Designing a minibinder against ribosomal protein mL53

The surface that the binder came to cover was a patch of loops, bordered by helices and parts of strands, on the large ribosomal subunit protein mL53 from Harpellales. The binder was a largely helical protein of 70 residues. Every structure and every change in binding described here was computed, and none was measured.

Target sequence, possibly one domain of the protein: MLKQVKKVIVELTPFKKSSVSSRVFLNRLMTKHNLAVNPNCNIKINTDHPHNLPPTLLIEFKNGQLMNLNPTKHSGDELYTSVYKIGTIISKN

Starting binder: DDDFDDDELEEDLNFFLNLVEQNAKSKDFGKILRRIKIIDEYGPKTDDKKKKKLIERVRRKIIRILKESS

Predicted complex (target, then binder):
Amino acid sequence: MLKQVKKVIVELTPFKKSSVSSRVFLNRLMTKHNLAVNPNCNIKINTDHPHNLPPTLLIEFKNGQLMNLNPTKHSGDELYTSVYKIGTIISKN
Amino acid sequence: DDDFDDDELEEDLNFFLNLVEQNAKSKDFGKILRRIKIIDEYGPKTDDKKKKKLIERVRRKIIRILKESS
């Protein structure tokens, strides 16, 4: 499922509604099950992101693919599903 | 549109607690102090008693974690 994710970089502003989807995404991603399946995944969460800048979400897969998602345009569940789908496709190769 | 309802605020505070617990396990006390500062500086400013109590409860818990882990 998320076994193919190599690196996740999240820049978010706490207590701001534009970052809610990023928080929901991280809560789904950082479950005990997902962390056990992929313990070497490098997850960087920057909460010092300036309040005047939009949040960012970058996913690097083990095959080298980069996925740049816009947290302001999608729910956290939609972001998670998108990453899950790409990881599943990579696993089947 | 920065007005959080009670559920959204609780979720943000719980997210901070999870980060604080991780920082305590890695002994990154500088990050724990920074998370307290972020709550104080950027946390919702409200007259709602319920929200004020929730924020203060979480803030006290973060301080307790810092003291117990240091």
């Amino acid at each position: 499922m998320l076994k193919q994710v190599k690196k996740v970089i999240v820049e978010l502003t706490p207590f701001k509604k534009s970052s809610v989807s990023s928080r929901v995404f991280l809560n789904r991603l950082m479950t005990k099950h997902n962390l056990a399946v992929n313990p070497n995944c490098n997850i960087k969460i920057n909460t010092d992101h300036p309040h005047n800048l939009p949040p960012t979400l970058l996913i690097e897969f083990k095959n080298g693919q980069l996925m740049n998602l816009n947290p302001t345009k999608h729910s956290g569940d939609e972001l998670y599903t998108s990453v899950y789908k790409i990881g599943t496709i990579i696993s089947k190769n | 549109d920065d007005d959080f309802d009670d559920d959204e605020l609780e979720e943000d505070l719980n997210f901070f607690l999870n980060l604080v617990e991780q920082n305590a396990k890695s002994k990154d006390f500088g990050k724990i102090l920074r998370r307290i500062k972020i709550i104080d500086e950027y946390g919702p400013k409200t007259d709602d008693k319920k929200k004020k109590k929730l924020i203060e409860r979480v803030r006290r818990k973060i301080i307790r974690i810092l003291k117990e882990s240091s």

Trial 1 changed binder Leu13 to Ile and Phe16 to Tyr, both in the first helix. Neither old residue had contacts that could be assigned, because the starting design could not be placed reliably on the target. Predicted binding was essentially unchanged. The variant's placement was also uncertain, and the starting design was retained.

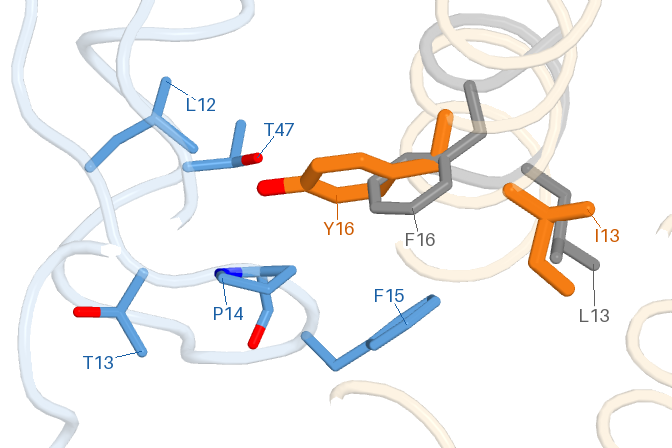
Binder Leu13 to Ile and Phe16 to Tyr near target Pro14, Phe15 and Thr47, with old side chains gray, new ones orange and target residues blue. In every panel, a dashed line is a polar contact in that particular model; some don't hold up in repeat predictions, and the text doesn't count them.

Trial 2 changed Asp1 to Ser, at the tip of the binder's opening loop, and Asn23 to Ala, in its first helix, again with no known contacts beforehand. The pair was expected neither to help nor to hurt. Neither new residue found a lasting partner on the target, and the variant was set aside.

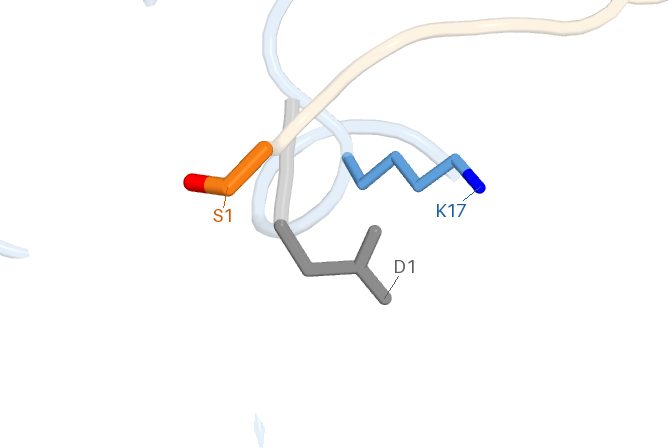
Binder Asp1 to Ser, shown with target Lys17.

In trial 3, the binder mutations were Phe16 to Leu in the first helix and Arg35 to His in the second, where the old contacts were likewise undefined. This design was predicted to bind far better and became the best design so far. Leu16 rested against target Pro14 and Phe15, while His35 hydrogen-bonded to target Thr47. The smaller side chains may have let both helices settle against the target's loops, although their contributions could not be separated.

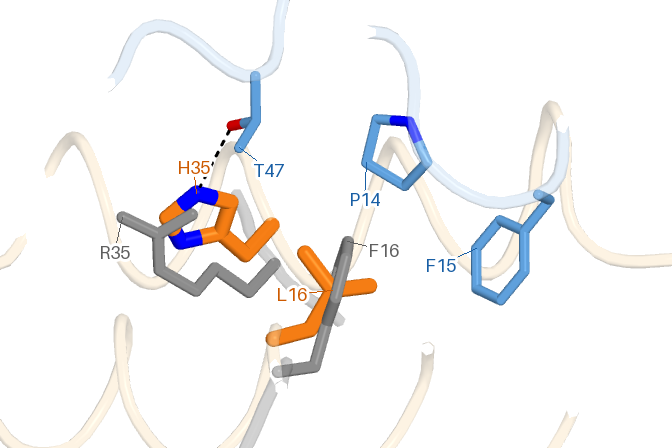
Binder Phe16 to Leu and Arg35 to His, with target Pro14, Phe15 and Thr47.

Trial 4 changed Glu8 to Asp and Glu11 to Asn in the binder's first helix. Glu8 had grazed target Lys17 and Arg23, and Glu11 had formed a salt bridge with that arginine. The mutations were predicted to diminish binding and were dropped. Asp8 had no stable contact, Asn11 only brushed Arg23, and binder Phe4 and Asp12 lost their packing against Lys17 and Arg23, respectively. Shorter side chains with less negative charge probably suited this basic patch poorly.

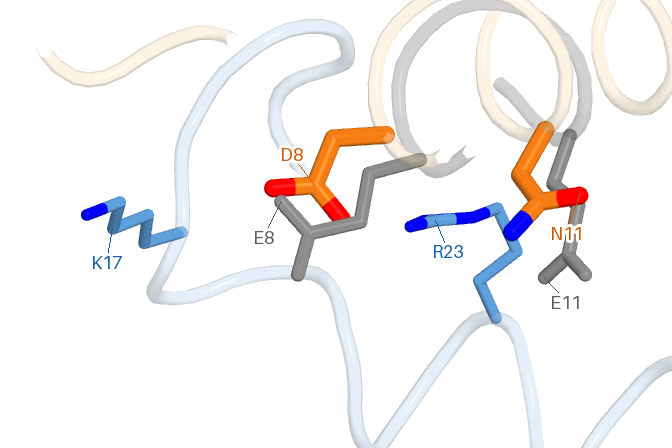
Binder Glu8 to Asp and Glu11 to Asn, with target Lys17 and Arg23.

Trial 5 paired Glu11 to Gln with Leu13 to Phe. Binder Glu11 had bridged to target Arg23, and Leu13 had lain against target Phe15. The variant was predicted to bind far worse and was discarded. Gln11 hydrogen-bonded to Arg23 and Phe13 still met the target ring, but binder Leu16 lost its packing with target Pro14, as did binder Ile38 with target Asp48. Lost charge, added bulk or both could have been responsible.

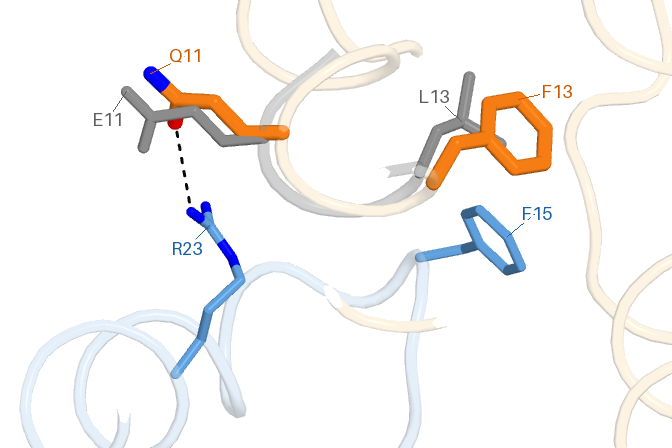
Binder Glu11 to Gln and Leu13 to Phe, with target Phe15 and Arg23.

Trial 6 combined Asp1 to Ser with Asn18 to Arg, in the binder's first helix. Neither old residue had touched the target consistently. The combination was predicted to boost binding, and both mutations joined the best design so far. Ser1 stayed free, whereas Arg18 lay against target Met30 and hydrogen-bonded to its backbone. Binder Glu8 also gained a salt bridge with target Lys17. Arginine's long reach plausibly extended the interface, though that mutation was never tested alone.

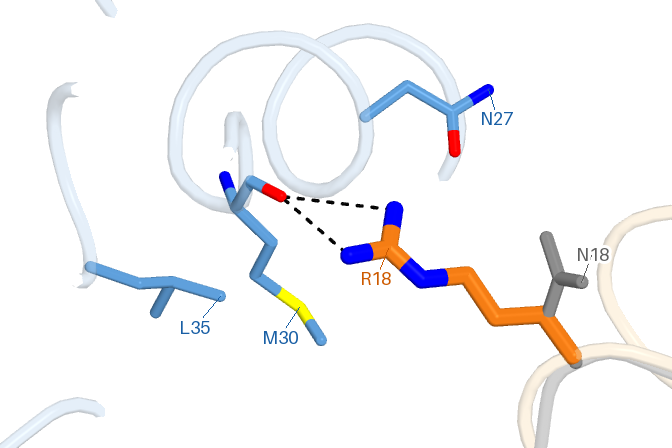
Binder Asn18 to Arg, with target Asn27, Met30 and Leu35.

Trial 7 changed Asp12 to Phe in the binder's first helix. The aspartate had nestled against target Phe15 and Arg23, with a hydrogen bond to the backbone of the former and a salt bridge to the latter. The mutation was expected to hurt greatly and was not kept. Phe12 touched target Pro14, Phe15 and Arg23, but binder Leu16 came away from Pro14 and binder His35 lost its bond to target Thr47. New packing, here and elsewhere, apparently could not replace the lost polar interactions.

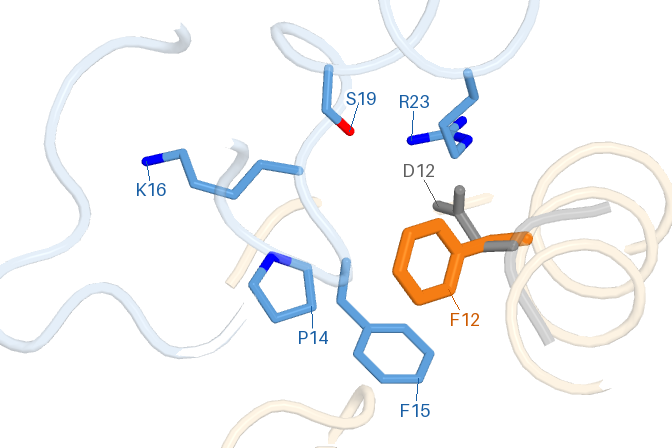
Binder Asp12 to Phe, with target Pro14, Phe15 and Arg23.

Trial 8 changed binder Asp12 to Ser and Tyr42 to Phe. Asp12 had held target Phe15 and Arg23, while Tyr42, in the second helix, had leaned on target His51. Predicted binding diminished, so neither mutation was adopted. Phe42 still met His51, and Ser12 still met Phe15 but offered Arg23 a hydrogen bond instead of a salt bridge. Binder Leu9 also lost its packing with target Phe15. Together with trial 7, this suggested that position 12 needed its charge, although the missing tyrosine hydroxyl might also have mattered.

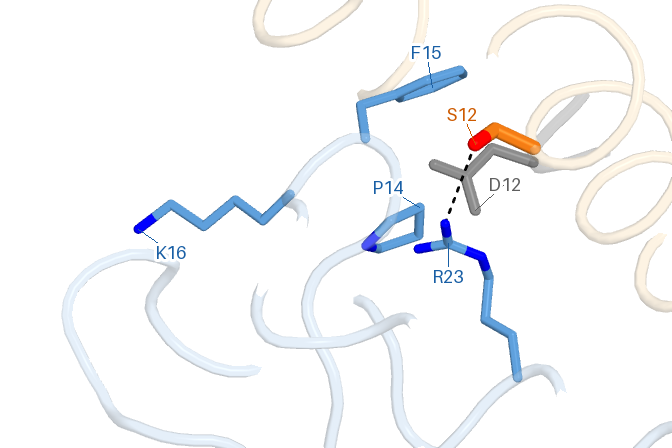
Binder Asp12 to Ser, with target Pro14, Phe15, Lys16 and Arg23.

In trial 9, the mutation was binder Glu11 to Tyr. By then the glutamate only skimmed target Arg23 and Asn27. The design was predicted to bind much worse and was rejected. Tyr11 hydrogen-bonded to Asn27, but binder Asp12 lost its bond to the backbone of target Phe15, and binder Leu16 its packing with target Pro14. Every variant that neutralized position 11 had fared worse, so an acid near Arg23 may have helped even without a firm salt bridge.

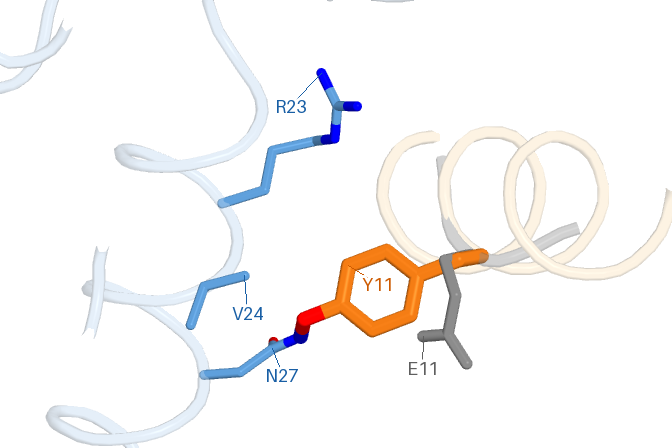
Binder Glu11 to Tyr, with target Arg23, Val24 and Asn27.

Trial 10 made two mutations in binder loops, Phe4 to Glu and Gly43 to Phe. Phe4 had lain across target Phe15, Lys16 and Lys17, and Gly43 had just reached target Phe15. The pair was expected to hurt severely and was abandoned. The binder could no longer be placed with confidence, so no new contacts could explain the loss. Lost packing at position 4 and strain from replacing a flexible glycine were both possible causes.

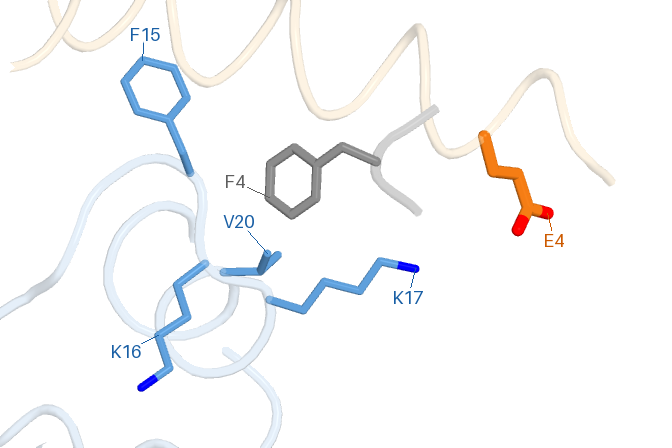
Binder Phe4 to Glu, with the variant laid onto the earlier design's pose beside target Phe15, Lys16, Lys17 and Val20.

Trial 11 changed the binder's own Phe15 to Val and His35 to Ser. The phenylalanine, in the first helix, had packed against target Leu12, Arg23 and Leu26, and the histidine had bonded to target Thr47. Binding was predicted to diminish sharply, and the variant was dropped. Val15 reached only Arg23, and Ser35 had no steady partner. Both side chains were probably too short for their roles, though their shares of the loss were unknown.

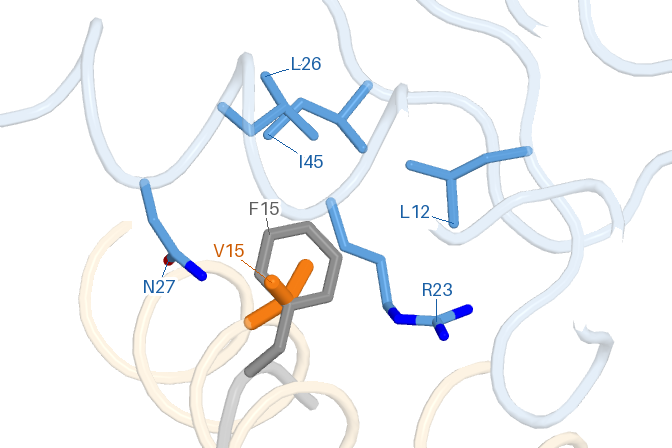
Binder Phe15 to Val, with target Leu12, Arg23 and Leu26.

Trial 12 changed binder Leu13 to Tyr and Leu16 to Ala. Both leucines had pressed against target Phe15, and Leu16 also against target Pro14. This variant was predicted to bind far worse and was not carried forward. It had no dependable position on the target. A larger, more polar residue beside a much smaller one may have spoiled the hydrophobic cradle for the target's ring.

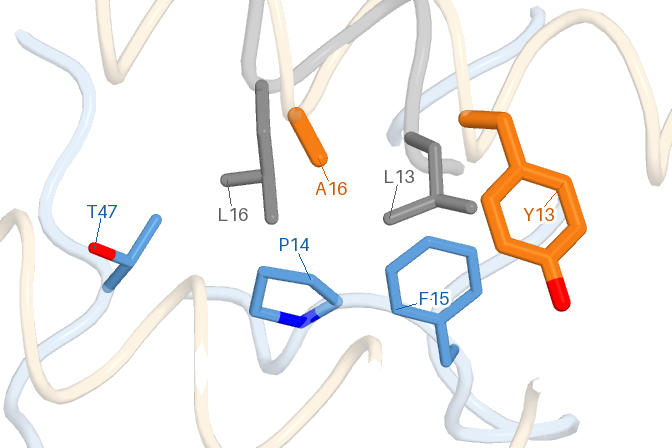
Binder Leu13 to Tyr and Leu16 to Ala, with target Pro14, Phe15 and Thr47.

Trial 13 introduced Gln22 to Phe in the binder's first helix and Arg34 to Ile in its second. Gln22 had lightly touched target Met30, and Arg34 had packed and formed a salt bridge with target Asp48. The mutations were expected to hurt a great deal and were discarded. Phe22 and Ile34 packed against the same respective partners, but the salt bridge was gone. So were the links from binder Glu8 to target Lys17 and from binder Asp12 to the target backbone. Nonpolar contact seemed a poor exchange for these interactions.

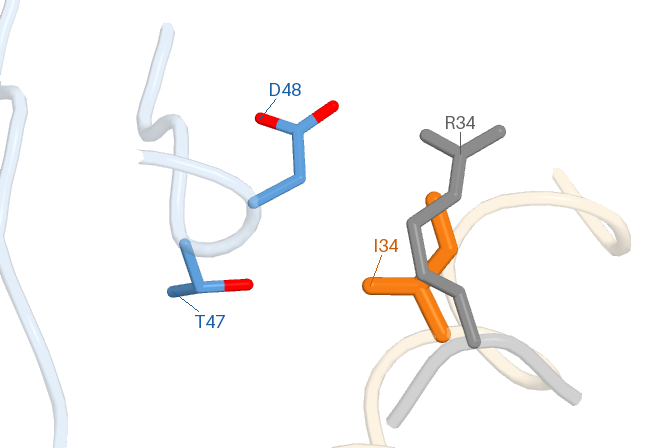
Binder Arg34 to Ile, with target Thr47 and Asp48.

Trial 14 tested binder Glu8 to Asp alone, where the glutamate had formed a salt bridge with target Lys17. The design was predicted to bind far worse, and Glu8 stayed. Asp8 made no lasting contact. Since aspartate has the same charge but is one methylene shorter, insufficient reach was the likely cause.

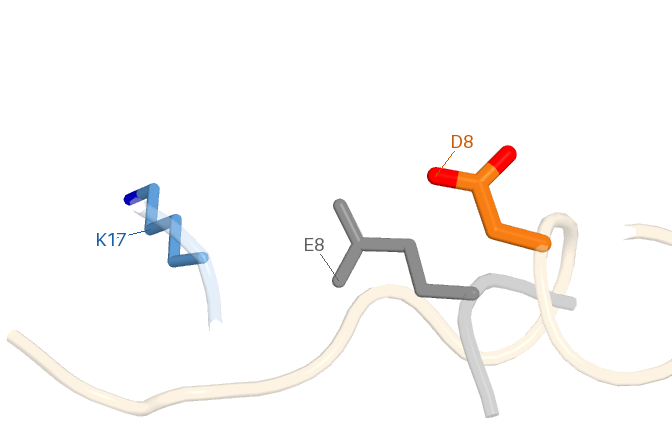
Binder Glu8 to Asp, with target Lys17.

Trial 15 changed binder Glu8 to Ser, starting from the same salt bridge. The mutation was expected to hurt, though less than aspartate had, and was not retained. Ser8 only grazed target Val20 and Arg23, while binder Asp3 and Asp5 gained backbone hydrogen bonds with target Lys17 and Phe15, respectively. These loop contacts may have partly offset the loss of the long acidic side chain.

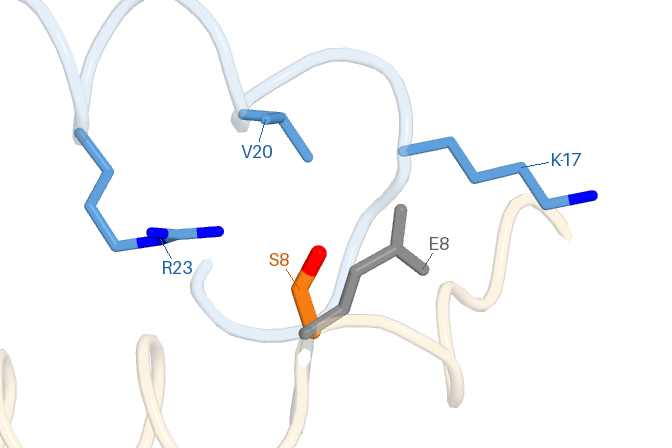
Binder Glu8 to Ser, with target Lys17, Val20 and Arg23.

In trial 16, the binder mutations were Arg18 to Lys and Ile38 to Lys. Arg18 had held target Met30, and Ile38, in the second helix, had sat against target Pro14 and Thr47. The pair was predicted to diminish binding greatly and was rejected. Lys18 merely brushed target Asn27, Lys38 shifted to target Asp48, and binder His35 lost its bond to Thr47. Lysine probably reproduced neither arginine's broad hydrogen-bonding group nor isoleucine's compact nonpolar shape.

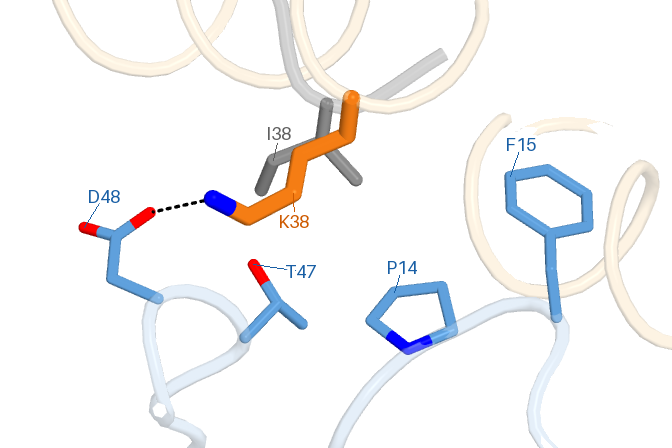
Binder Ile38 to Lys, with target Pro14, Phe15, Thr47 and Asp48.

Trial 17 changed only binder Ile38 to Arg, at the same contact with target Pro14 and Thr47. The variant was predicted to bind worse, so isoleucine remained. Arg38 packed against target Pro14 and Phe15 and bonded to the backbone of Thr47. However, binder Tyr42 swapped target His51 for Phe15, and binder Pro44 lost contact with that phenylalanine. The long, charged side chain seemed to gain contacts at its neighbors' expense.

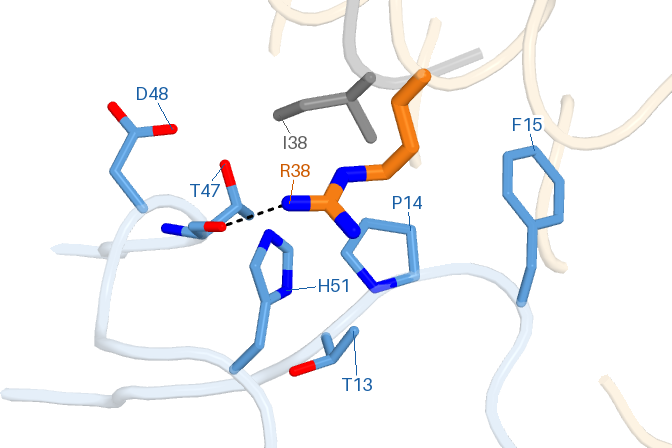
Binder Ile38 to Arg, with target Pro14, Phe15, Thr47 and His51.

Trial 18 changed Phe4 to Ala in the binder's opening loop, where the phenylalanine had covered target Phe15, Lys16 and Lys17. The mutation was expected to help and was kept. Ala4 retained those partners and added a backbone-to-backbone hydrogen bond with target Phe15. Binder Asp2 gained packing with target Lys16 and bonds to the backbones of target Lys17 and Ser18. Binder Glu8 lost its salt bridge with Lys17, but in this design it paired with target Arg23, while binder Asp5 paired with Lys17. Removing the ring probably let the two backbones draw closer. Glutamate at this position, tested only alongside Gly43 to Phe, had been larger than alanine and charged.

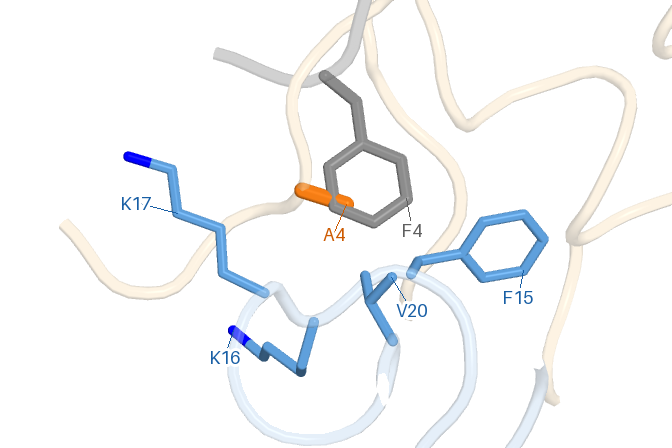
Binder Phe4 to Ala, with target Phe15, Lys16, Lys17 and Val20.

The design from trial 18 was the best overall, carrying Asp1 to Ser, Phe4 to Ala, Phe16 to Leu, Asn18 to Arg and Arg35 to His. It was predicted to bind far better than the start, with a confidently modelled interface.

Final binder: SDDADDDELEEDLNFLLRLVEQNAKSKDFGKILRHIKIIDEYGPKTDDKKKKKLIERVRRKIIRILKESS

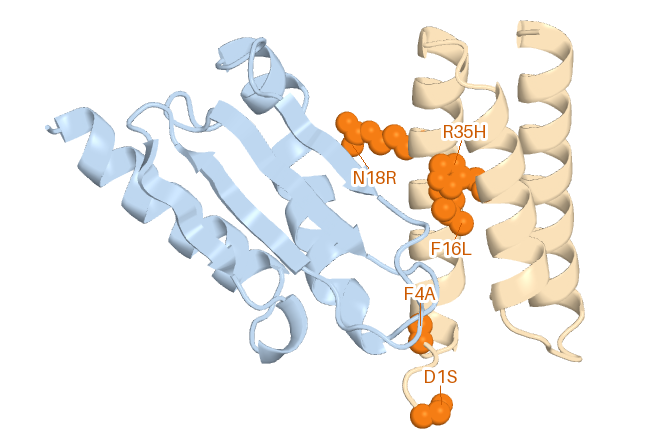
The final complex, with the target pale blue, the binder pale orange and the side chains that differ from the start as orange spheres.

The predictions favored a hydrophobic cradle around target Pro14 and Phe15, built from binder Leu9, Leu13, Leu16, Ile38, Ile39 and Pro44. Beside it, the binder's aromatic Phe15 reached target Leu12 and Leu26, and its Leu19 met target Ile45. The target's basic patch of Lys16, Lys17 and Arg23 was best matched by acids, notably the binder's long Glu8 and its Asp12, with Glu11 nearby. Around the rim, the favored design paired binder Arg18 with target Met30, binder Arg34 with target Asp48 and binder His35 with target Thr47, and it had a small alanine at position 4, where the backbones met.

The predictions argued against shortening or neutralizing those acids, putting long positive side chains at binder position 38, and trading salt bridges for nonpolar bulk. On the less direct evidence of paired mutations, they also argued against enlarging binder Leu13 or shrinking binder Phe15, Leu16 and His35.